# Reading a nanobody interface on a TlpA family protein, swap by swap

The target is a TlpA disulfide reductase family protein from Xanthocytophaga flavus, possibly a single domain of it. All structures here are modelled, so every effect on binding is a prediction rather than a measurement.

Target sequence: MAPDFVQSDTAGRQVHLSDFKGKYVLVDFWASWCSPCRQESPYLVKAYQQFKNKNFTILSISLDKNATNWQKAITADKLTWTHVSDLNFWKNAVAVQYSVDSIPFNLLLDPAGKIIALNLRTDAIEETLKAVLK

Starting nanobody: QVQLQESGGGLVQAGGSLRLSCAASGRIFNMSLFAWFRQTPGKEREFVAAISRRGGGKLYADSVKGRLTISRGNAKNTVSLQMNVLKPDDTAVYYCAASRGPSLTDPEYWGQGTQVTVSS

Predicted complex (target, then binder):
């Protein structure tokens, strides 16, 4: 079971992981300054657009320190799902809680919040979602 | 054929340490995922830790976080589980598992298991 957490979205509203119960959720750890993360953005966008209406969403946690750079990257890369951060760089509370020491990194959760896949990259994102989402 | 062999299990007092190793043999070294599971009698297998092919992606069960460390062996197709501050509740058969895909729910390959017993 994935531990629950709370962080603020780009508008300052608090978002809990438990708010996403009942959906498959890709929990994504990234940052605007992380070049490999930015290279993954098109794959995440493709998967989101393909599966967002099939009981799936993405929750991205940013290890940014600068809110402006964070928001600009979301817009530039077209990351139109829920984004949260505490703007604490590598001391991001969720990243510490999940022992994340390298990004990009992600977890796939089932509707009960159970972690069912780890660190999907490039084409594996779509392939895994096709296998899991009927 | 791919085979996984665990080693390093045994009897240890509470608070002690053990290091488990899993050696992979066969044609496929580049598995996407290696994992450790454990099982006590009468219960289903419980996820313990996983490491992805790139080595930077690690995941731990809450019950072992901060006490156990998964790592890849660099030269020998091995995955290790360093177990510190062991508790009687950690007593179980520990299984190494591997999969070509990133899924944690249905690993393709399993070892035969190694017993870890933690006495009080």
């Amino acid at each position: 079971m994935a531990p629950d957490f709370v962080q603020s979205d780009t508008a300052g509203r608090q978002v809990h992981l438990s708010d996403f119960k009942g959906k498959y959720v890709l929990v994504d750890f990234w940052a605007s300054w992380c070049s490999p993360c930015r290279q993954e953005s098109p794959y995440l966008v493709k998967a989101y657009q393909q599966f967002k209406n099939k009981n799936f969403t993405i929750l991205s946690i940013s290890l940014d320190k600068n809110a402006t750079n964070w928001q600009k990257a979301i817009t530039a890369d077209k990351l139109t799902w829920t984004h949260v951060s505490d703007l604490n760089f590598w001391k991001n509370a969720v990243a510490v809680q999940y022992s994340v020491d390298s990004i990009p990194f992600n977890l796939l959760l089932d509707p009960a919040g159970k972690i069912i896949a780890l660190n999907l990259r490039t084409d594996a994102i779509e392939e895994t979602l096709k296998a899991v989402l009927k | 054929q791919v085979q996984l062999q665990e080693s390093g299990g045994g009897l240890v007092q509470a608070g002690g340490s053990l290091r488990l190793s899993c050696a992979a043999s066969g044609r496929i070294f580049n598995m996407s995922l290696f994992a450790w599971f454990r099982q006590t009698p009468g219960k289903e297998r419980e996820f313990v830790a996983a490491i992805s092919r790139r080595g930077g992606g690690k995941l731990y069960a809450d019950s072992v976080k901060g006490r156990l460390t998964i790592s890849r062996g660099n030269a020998k197709n091995t995955v290790s589980l360093q177990m510190n501050v062991l508790k009687p509740d950690d007593t179980a058969v520990y299984y190494c598992a591997a999969s070509r895909g990133p899924s944690l729910t249905d690993p393709e390959y399993w070892g035969q298991g190694t017993q870890v017993t933690v006495s009080s």

Numbering runs sequentially along each chain, not by an antibody scheme, and target residues are always marked as such.

The nanobody's CDR3 lies along a target strand, with backbone hydrogen bonds from Pro102 to target Leu118 and from Leu104 to target Ile116. Leu33 in CDR1 also rests on target Leu118. In CDR2, Ser52 and Arg54 meet the target loop carrying Asn119 and Arg121, while Leu59 covers target Leu107, Ile115 and Leu118. Framework Lys65 hydrogen-bonds to the backbone of target Gln97.

Each design is made from, and compared with, the best so far, called the parent sequence.

## 1. Arg54 to Gln, Thr105 to Gly

Arg54 lies against target Arg121, and Thr105 against target Ile116. The variant is predicted to bind worse. It has no reliable modelled pose, so its contacts are unknown. Both swaps shorten a contacting side chain, and glycine may also loosen CDR3.

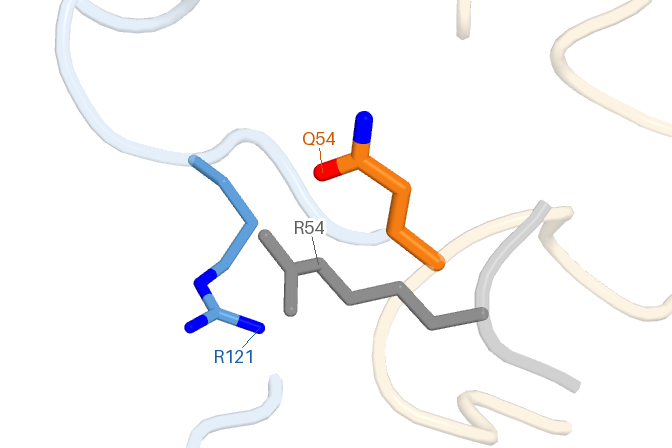
Arg54 to Gln near target Arg121, with the old side chain gray, the new one orange and target residues blue. Only one of the repeated predictions is pictured each time, with dashes for its possible hydrogen bonds; some don't hold up in repeat predictions, and the text doesn't count them.

## 2. Ser52 to Thr, Ser103 to Ile

Ser52 hydrogen-bonds to target Asn119, while Ser103 grazes target Ile116 and Ala117. With these swaps, the modelled complex is tighter, and this becomes the parent sequence.

Thr52 keeps the hydrogen bond and adds packing on target Leu118. Ile103 reaches lightly toward target Thr128 and Val132, though Leu104 loses target Ala117. Extra nonpolar surface plausibly helps, but neither swap can be credited alone.

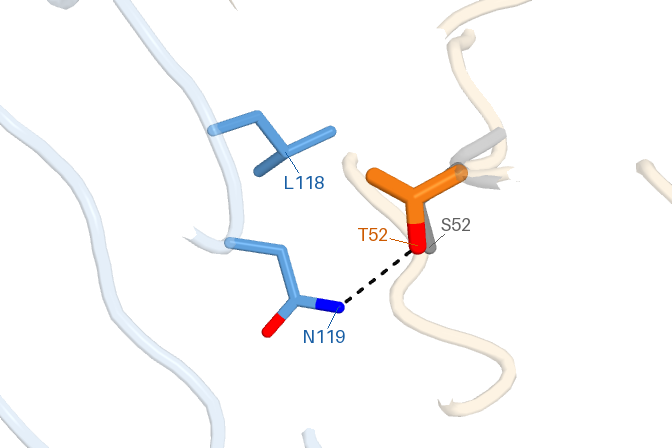
Ser52 to Thr beside target Leu118 and Asn119.

## 3. Gly55 to Tyr

The backbone of Gly55 hydrogen-bonds to target Ser102. The predicted complex is likely no different in strength, so the parent sequence stays. Tyr55 instead packs on target Arg121. Aromatic rings stack well with arginine, but here one contact may simply replace another.

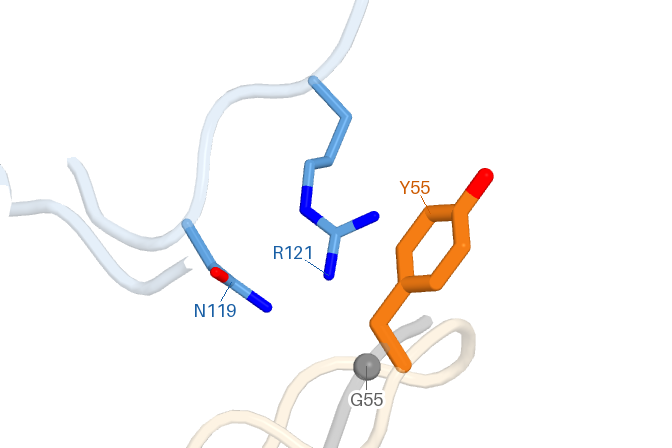
Gly55 to Tyr with target Asn119 and Arg121.

## 4. Lys58 to Arg, Pro102 to Val, Leu104 to Ala

Lys58 brushes target Asp101 and Phe105. Pro102 and Leu104 pair with the target strand, and Pro102 also touches target Leu120. The prediction is probably a far worse binder, with no dependable pose. Losing proline's rigidity and leucine's bulk could unsettle the pairing, though the swaps cannot be separated.

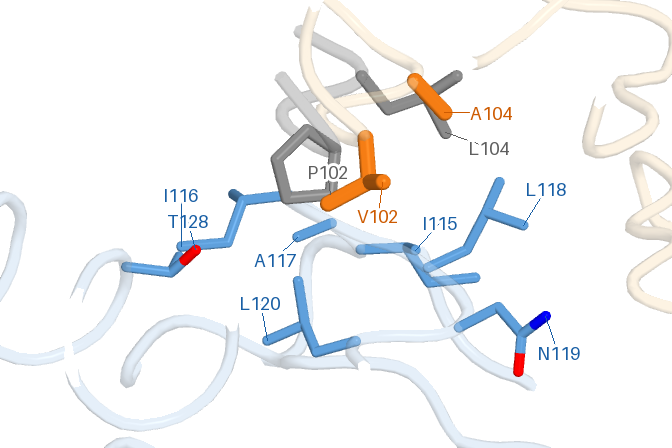
Pro102 to Val and Leu104 to Ala along target Ile115 through Leu120.

## 5. Thr52 to Met, Arg54 to His

Thr52 packs on target Leu118 and Asn119, and both it and the backbone of Arg54 hydrogen-bond to the latter. In simulations, the variant binds far less favorably than the parent sequence. Its placement is uncertain. Methionine lacks the hydroxyl and may be too long, although His54 could also be responsible.

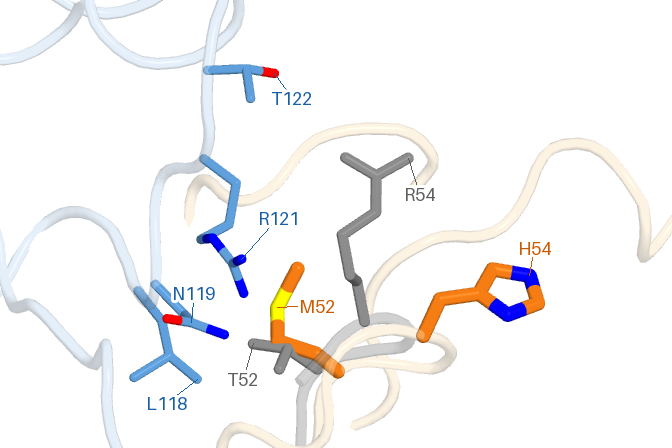
Thr52 to Met and Arg54 to His near target Leu118, Asn119 and Arg121.

## 6. Gly56 to His, Gly57 to Leu

Gly56 skims target Asp101 and Ser102, and Gly57 skims target Phe105 and Asn119. This variant is expected to bind much worse, and no convincing pose emerges. Two large side chains may crowd the interface or prevent a bend that glycine allows.

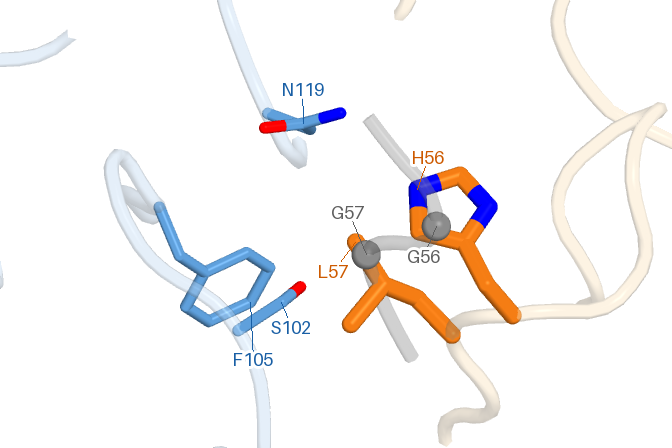
Gly56 to His and Gly57 to Leu facing target Ser102, Phe105 and Asn119.

## 7. Gly57 to Ala, Lys58 to Thr

Both old residues lightly touch target Phe105, with Gly57 also near target Asn119 and Lys58 near target Asp101. When the swaps are introduced, the predicted complex is far weaker. Without a trustworthy pose, contacts cannot explain why. Altered loop shape and the loss of positive charge near the aspartate are both possibilities.

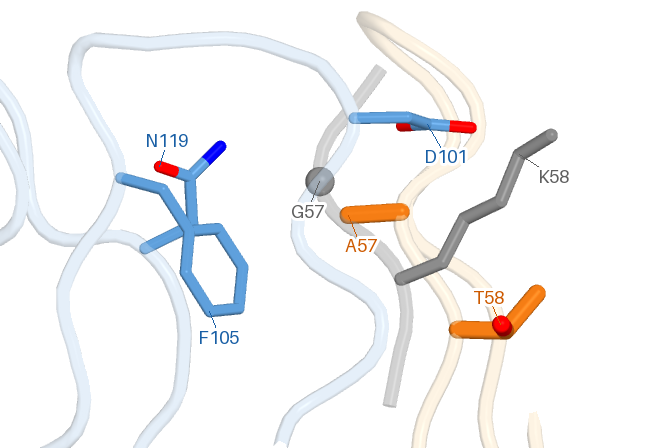
Gly57 to Ala and Lys58 to Thr near target Asp101, Phe105 and Asn119.

## 8. Met31 to Leu, Gly55 to Tyr, Gly101 to Leu

Met31 and Gly101 make no lasting target contact, while Gly55 has its backbone bond to target Ser102. The modelled complex is likely far tighter, and all three swaps enter the parent sequence.

Tyr55 packs on target Arg121 and Leu101 on target Glu127, while Leu59 loses target Leu118. Leu31 still makes no steady contact. Since Tyr55 alone was neutral, Leu101 is a tempting explanation, perhaps covering the glutamate's carbon chain and stiffening CDR3, but no design isolates it.

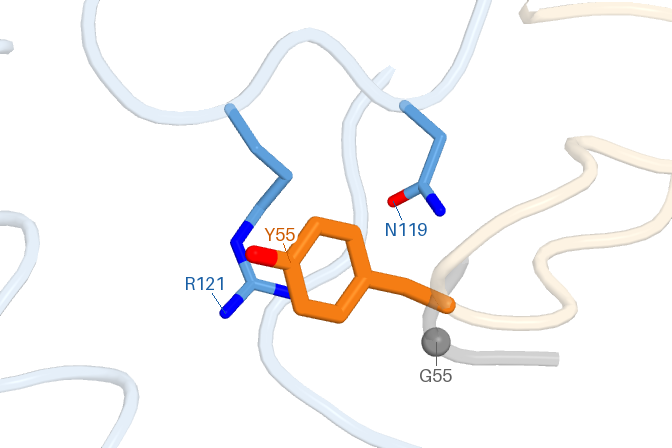
Gly55 to Tyr beside target Asn119 and Arg121.

## 9. Ala50 to Asp

Ala50 only just reaches target Leu118. The computed verdict is probably a much worse binder, with no settled pose. Burying a carboxylate beside leucine would strip away its water without offering a partner, a likely cost even at so light a contact.

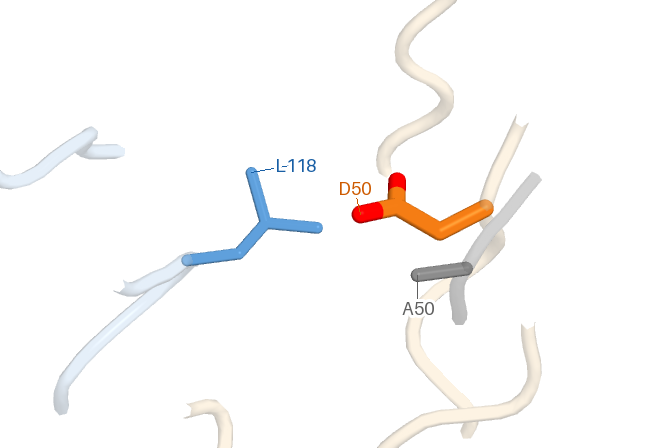
Ala50 to Asp opposite target Leu118.

## 10. Ile103 to Met

Ile103 now packs on Thr128 in a target helix. In simulations, the variant binds about as favorably as the parent sequence, which is retained. Met103 touches both target Thr128 and Val132. Either nonpolar shape seems acceptable, with methionine's extra reach perhaps offset by its flexibility.

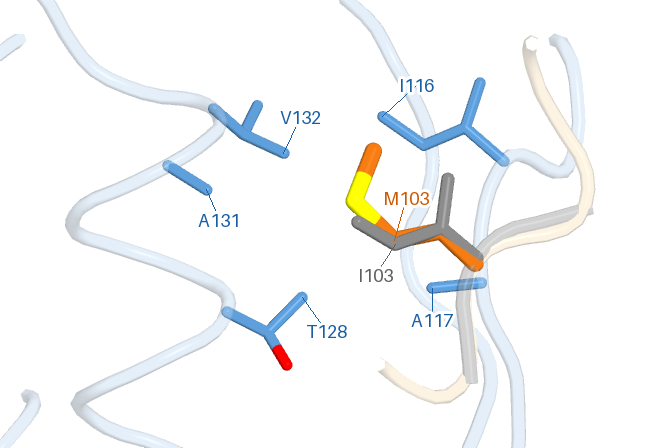
Ile103 to Met among target Ile116, Ala117, Thr128, Ala131 and Val132.

## 11. Thr52 to Gln, Tyr55 to Arg

Thr52 meets target Leu118 and Asn119, and Tyr55 covers target Arg121. The variant is predicted to bind far worse.

Gln52 keeps the old contacts and adds a hydrogen bond to the backbone of target Asn119, while Leu59 and Leu104 regain packing. However, Arg55 puts positive charge against target Arg121. Repulsion may outweigh the gains, or glutamine may fit poorly.

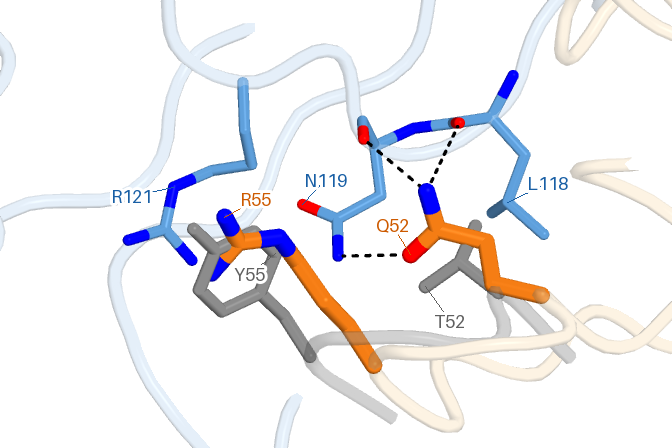
Thr52 to Gln and Tyr55 to Arg with target Leu118, Asn119 and Arg121.

## 12. Leu33 to Arg

Leu33 rests on target Leu118. With arginine introduced, the predicted complex is much weaker and has no reliable pose. A long, charged side chain probably suits this nonpolar spot poorly, echoing Asp50 with the opposite charge.

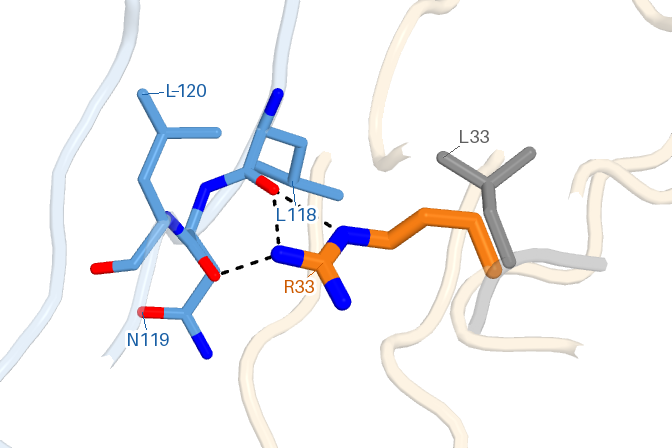
Leu33 to Arg near target Leu118, Asn119 and Leu120.

## 13. Pro102 to Leu

Pro102 makes a backbone bond to target Leu118 and packs on target Leu120. The modelled complex is likely looser than with the parent sequence.

Leu102 preserves both contacts, but Leu33 loses target Leu118 and Leu101 loses target Glu127. Proline may therefore hold CDR3 in a shape that seats other residues.

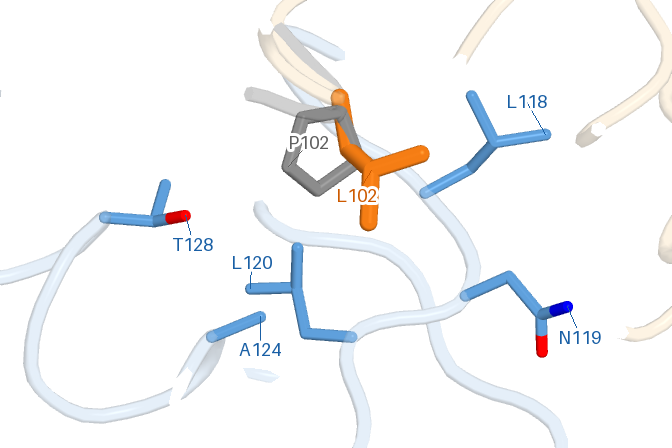
Pro102 to Leu near target Leu118, Leu120, Ala124 and Thr128.

## 14. Thr52 to Leu, Gly57 to Val

Thr52 hydrogen-bonds to target Asn119 and packs on target Leu118, while Gly57 grazes both and target Phe105. This is probably a far worse binder, by prediction.

Leu52 keeps the packing without the hydrogen bond, and Val57 meets target Phe105. Leu33 loses target Leu118, and Leu59 trades target Leu107 for Leu118. The added bulk may shift the nanobody.

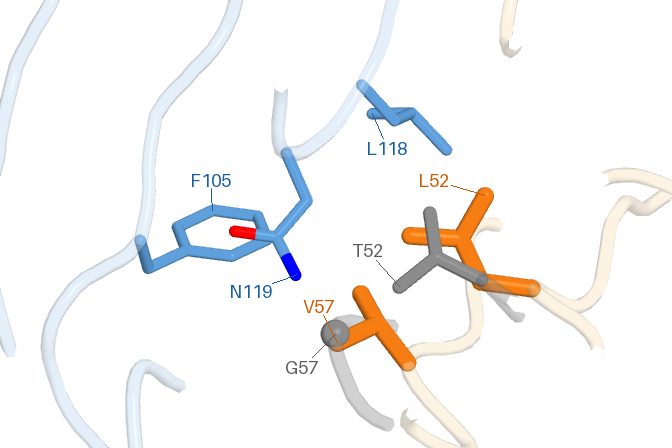
Thr52 to Leu and Gly57 to Val against target Phe105, Leu118 and Asn119.

## 15. Ala50 to Met, Gly57 to Ser

Both old residues sit just within reach of target Leu118, with Gly57 also near target Phe105 and Asn119. In simulations, the variant binds far less favorably, and its pose is unresolved. Methionine may overfill the space, or serine's hydroxyl may lack a partner.

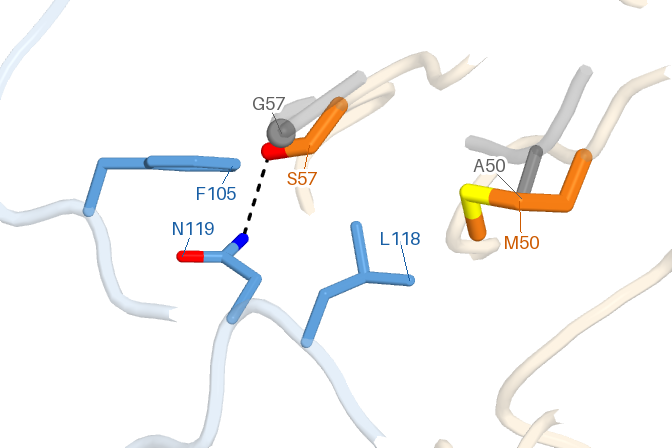
Ala50 to Met and Gly57 to Ser near target Phe105, Leu118 and Asn119.

## 16. Gly57 to Ala

Gly57 lightly touches target Phe105, Leu118 and Asn119. The variant is predicted to bind better and becomes the parent sequence.

Ala57 packs on target Phe105 and Asn119, suggesting room for a methyl group. Leu59 regains target Leu118, Leu104 trades it for target Ala117, and Thr52 loses target Asn119, hydrogen bond included. The poor result in design 7 may thus reflect Thr58, although that parent sequence differed.

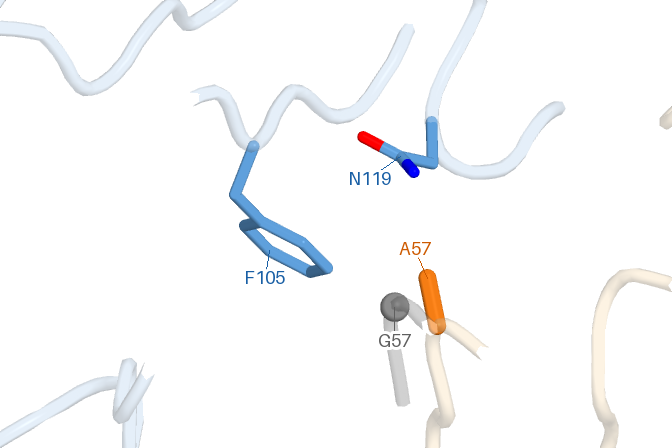
Gly57 to Ala beside target Phe105 and Asn119.

## 17. Leu33 to Phe, Leu101 to Met, Leu104 to Gln

Leu33 touches target Leu118, and Leu101 target Glu127. Leu104 covers target Ile115 through Ala117 and makes its backbone bond. With these swaps, the predicted complex is far weaker, with no credible pose. Polar Gln104 on a nonpolar patch is one suspect and bulky Phe33 another, while Met101 cannot be excluded.

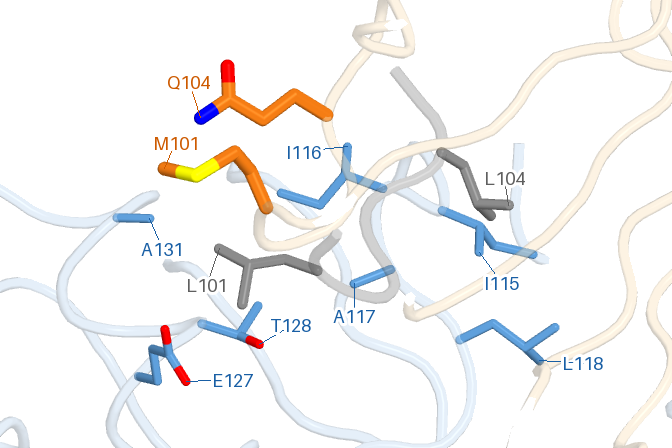
Leu101 to Met and Leu104 to Gln, laid onto the earlier design's pose, near target Ile115 through Leu118 and Glu127.

## The final design and what the target wants

Design 16 is the best overall, with a confidently modelled interface and far better predicted binding than the start. It carries Leu31, Thr52, Tyr55, Ala57, Leu101 and Ile103.

Final nanobody: QVQLQESGGGLVQAGGSLRLSCAASGRIFNLSLFAWFRQTPGKEREFVAAITRRYGAKLYADSVKGRLTISRGNAKNTVSLQMNVLKPDDTAVYYCAASRLPILTDPEYWGQGTQVTVSS

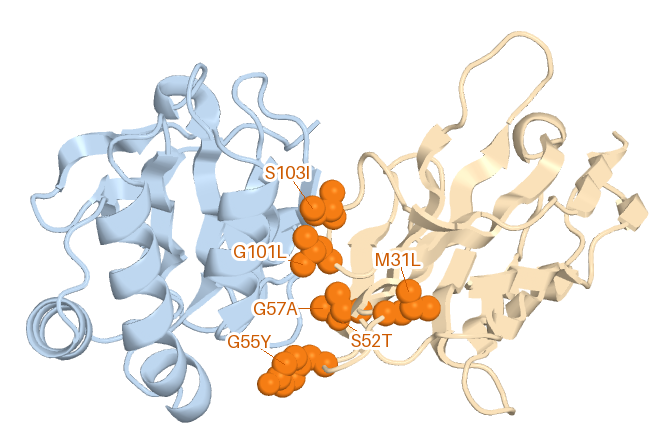
The final complex, with the target pale blue, the binder pale orange and side chains differing from the start as orange spheres.

The predictions favor a CDR3 that pairs with the target strand through positions 102 and 104, with proline at 102 and leucine at 104, flanked by Thr105 on target Ile116. Position 103 accepts isoleucine or methionine against the target helix. At target Glu127, Leu101 packs and Arg100 forms a salt bridge, though Arg100 was never varied.

Around target Leu118, the models favor uncharged, modestly sized residues: Leu33, Ala50, Thr52 and Leu59. Alanine suits position 57 beside target Phe105, and tyrosine is accommodated at 55 against target Arg121.

The clearest things to avoid are charge at 33 or 50 and replacing Pro102. Larger residues at 52 or 57 and arginine at 55 also look unfavorable, though each came with other swaps. Throughout, a snug fit appears to matter more than simply adding contacts.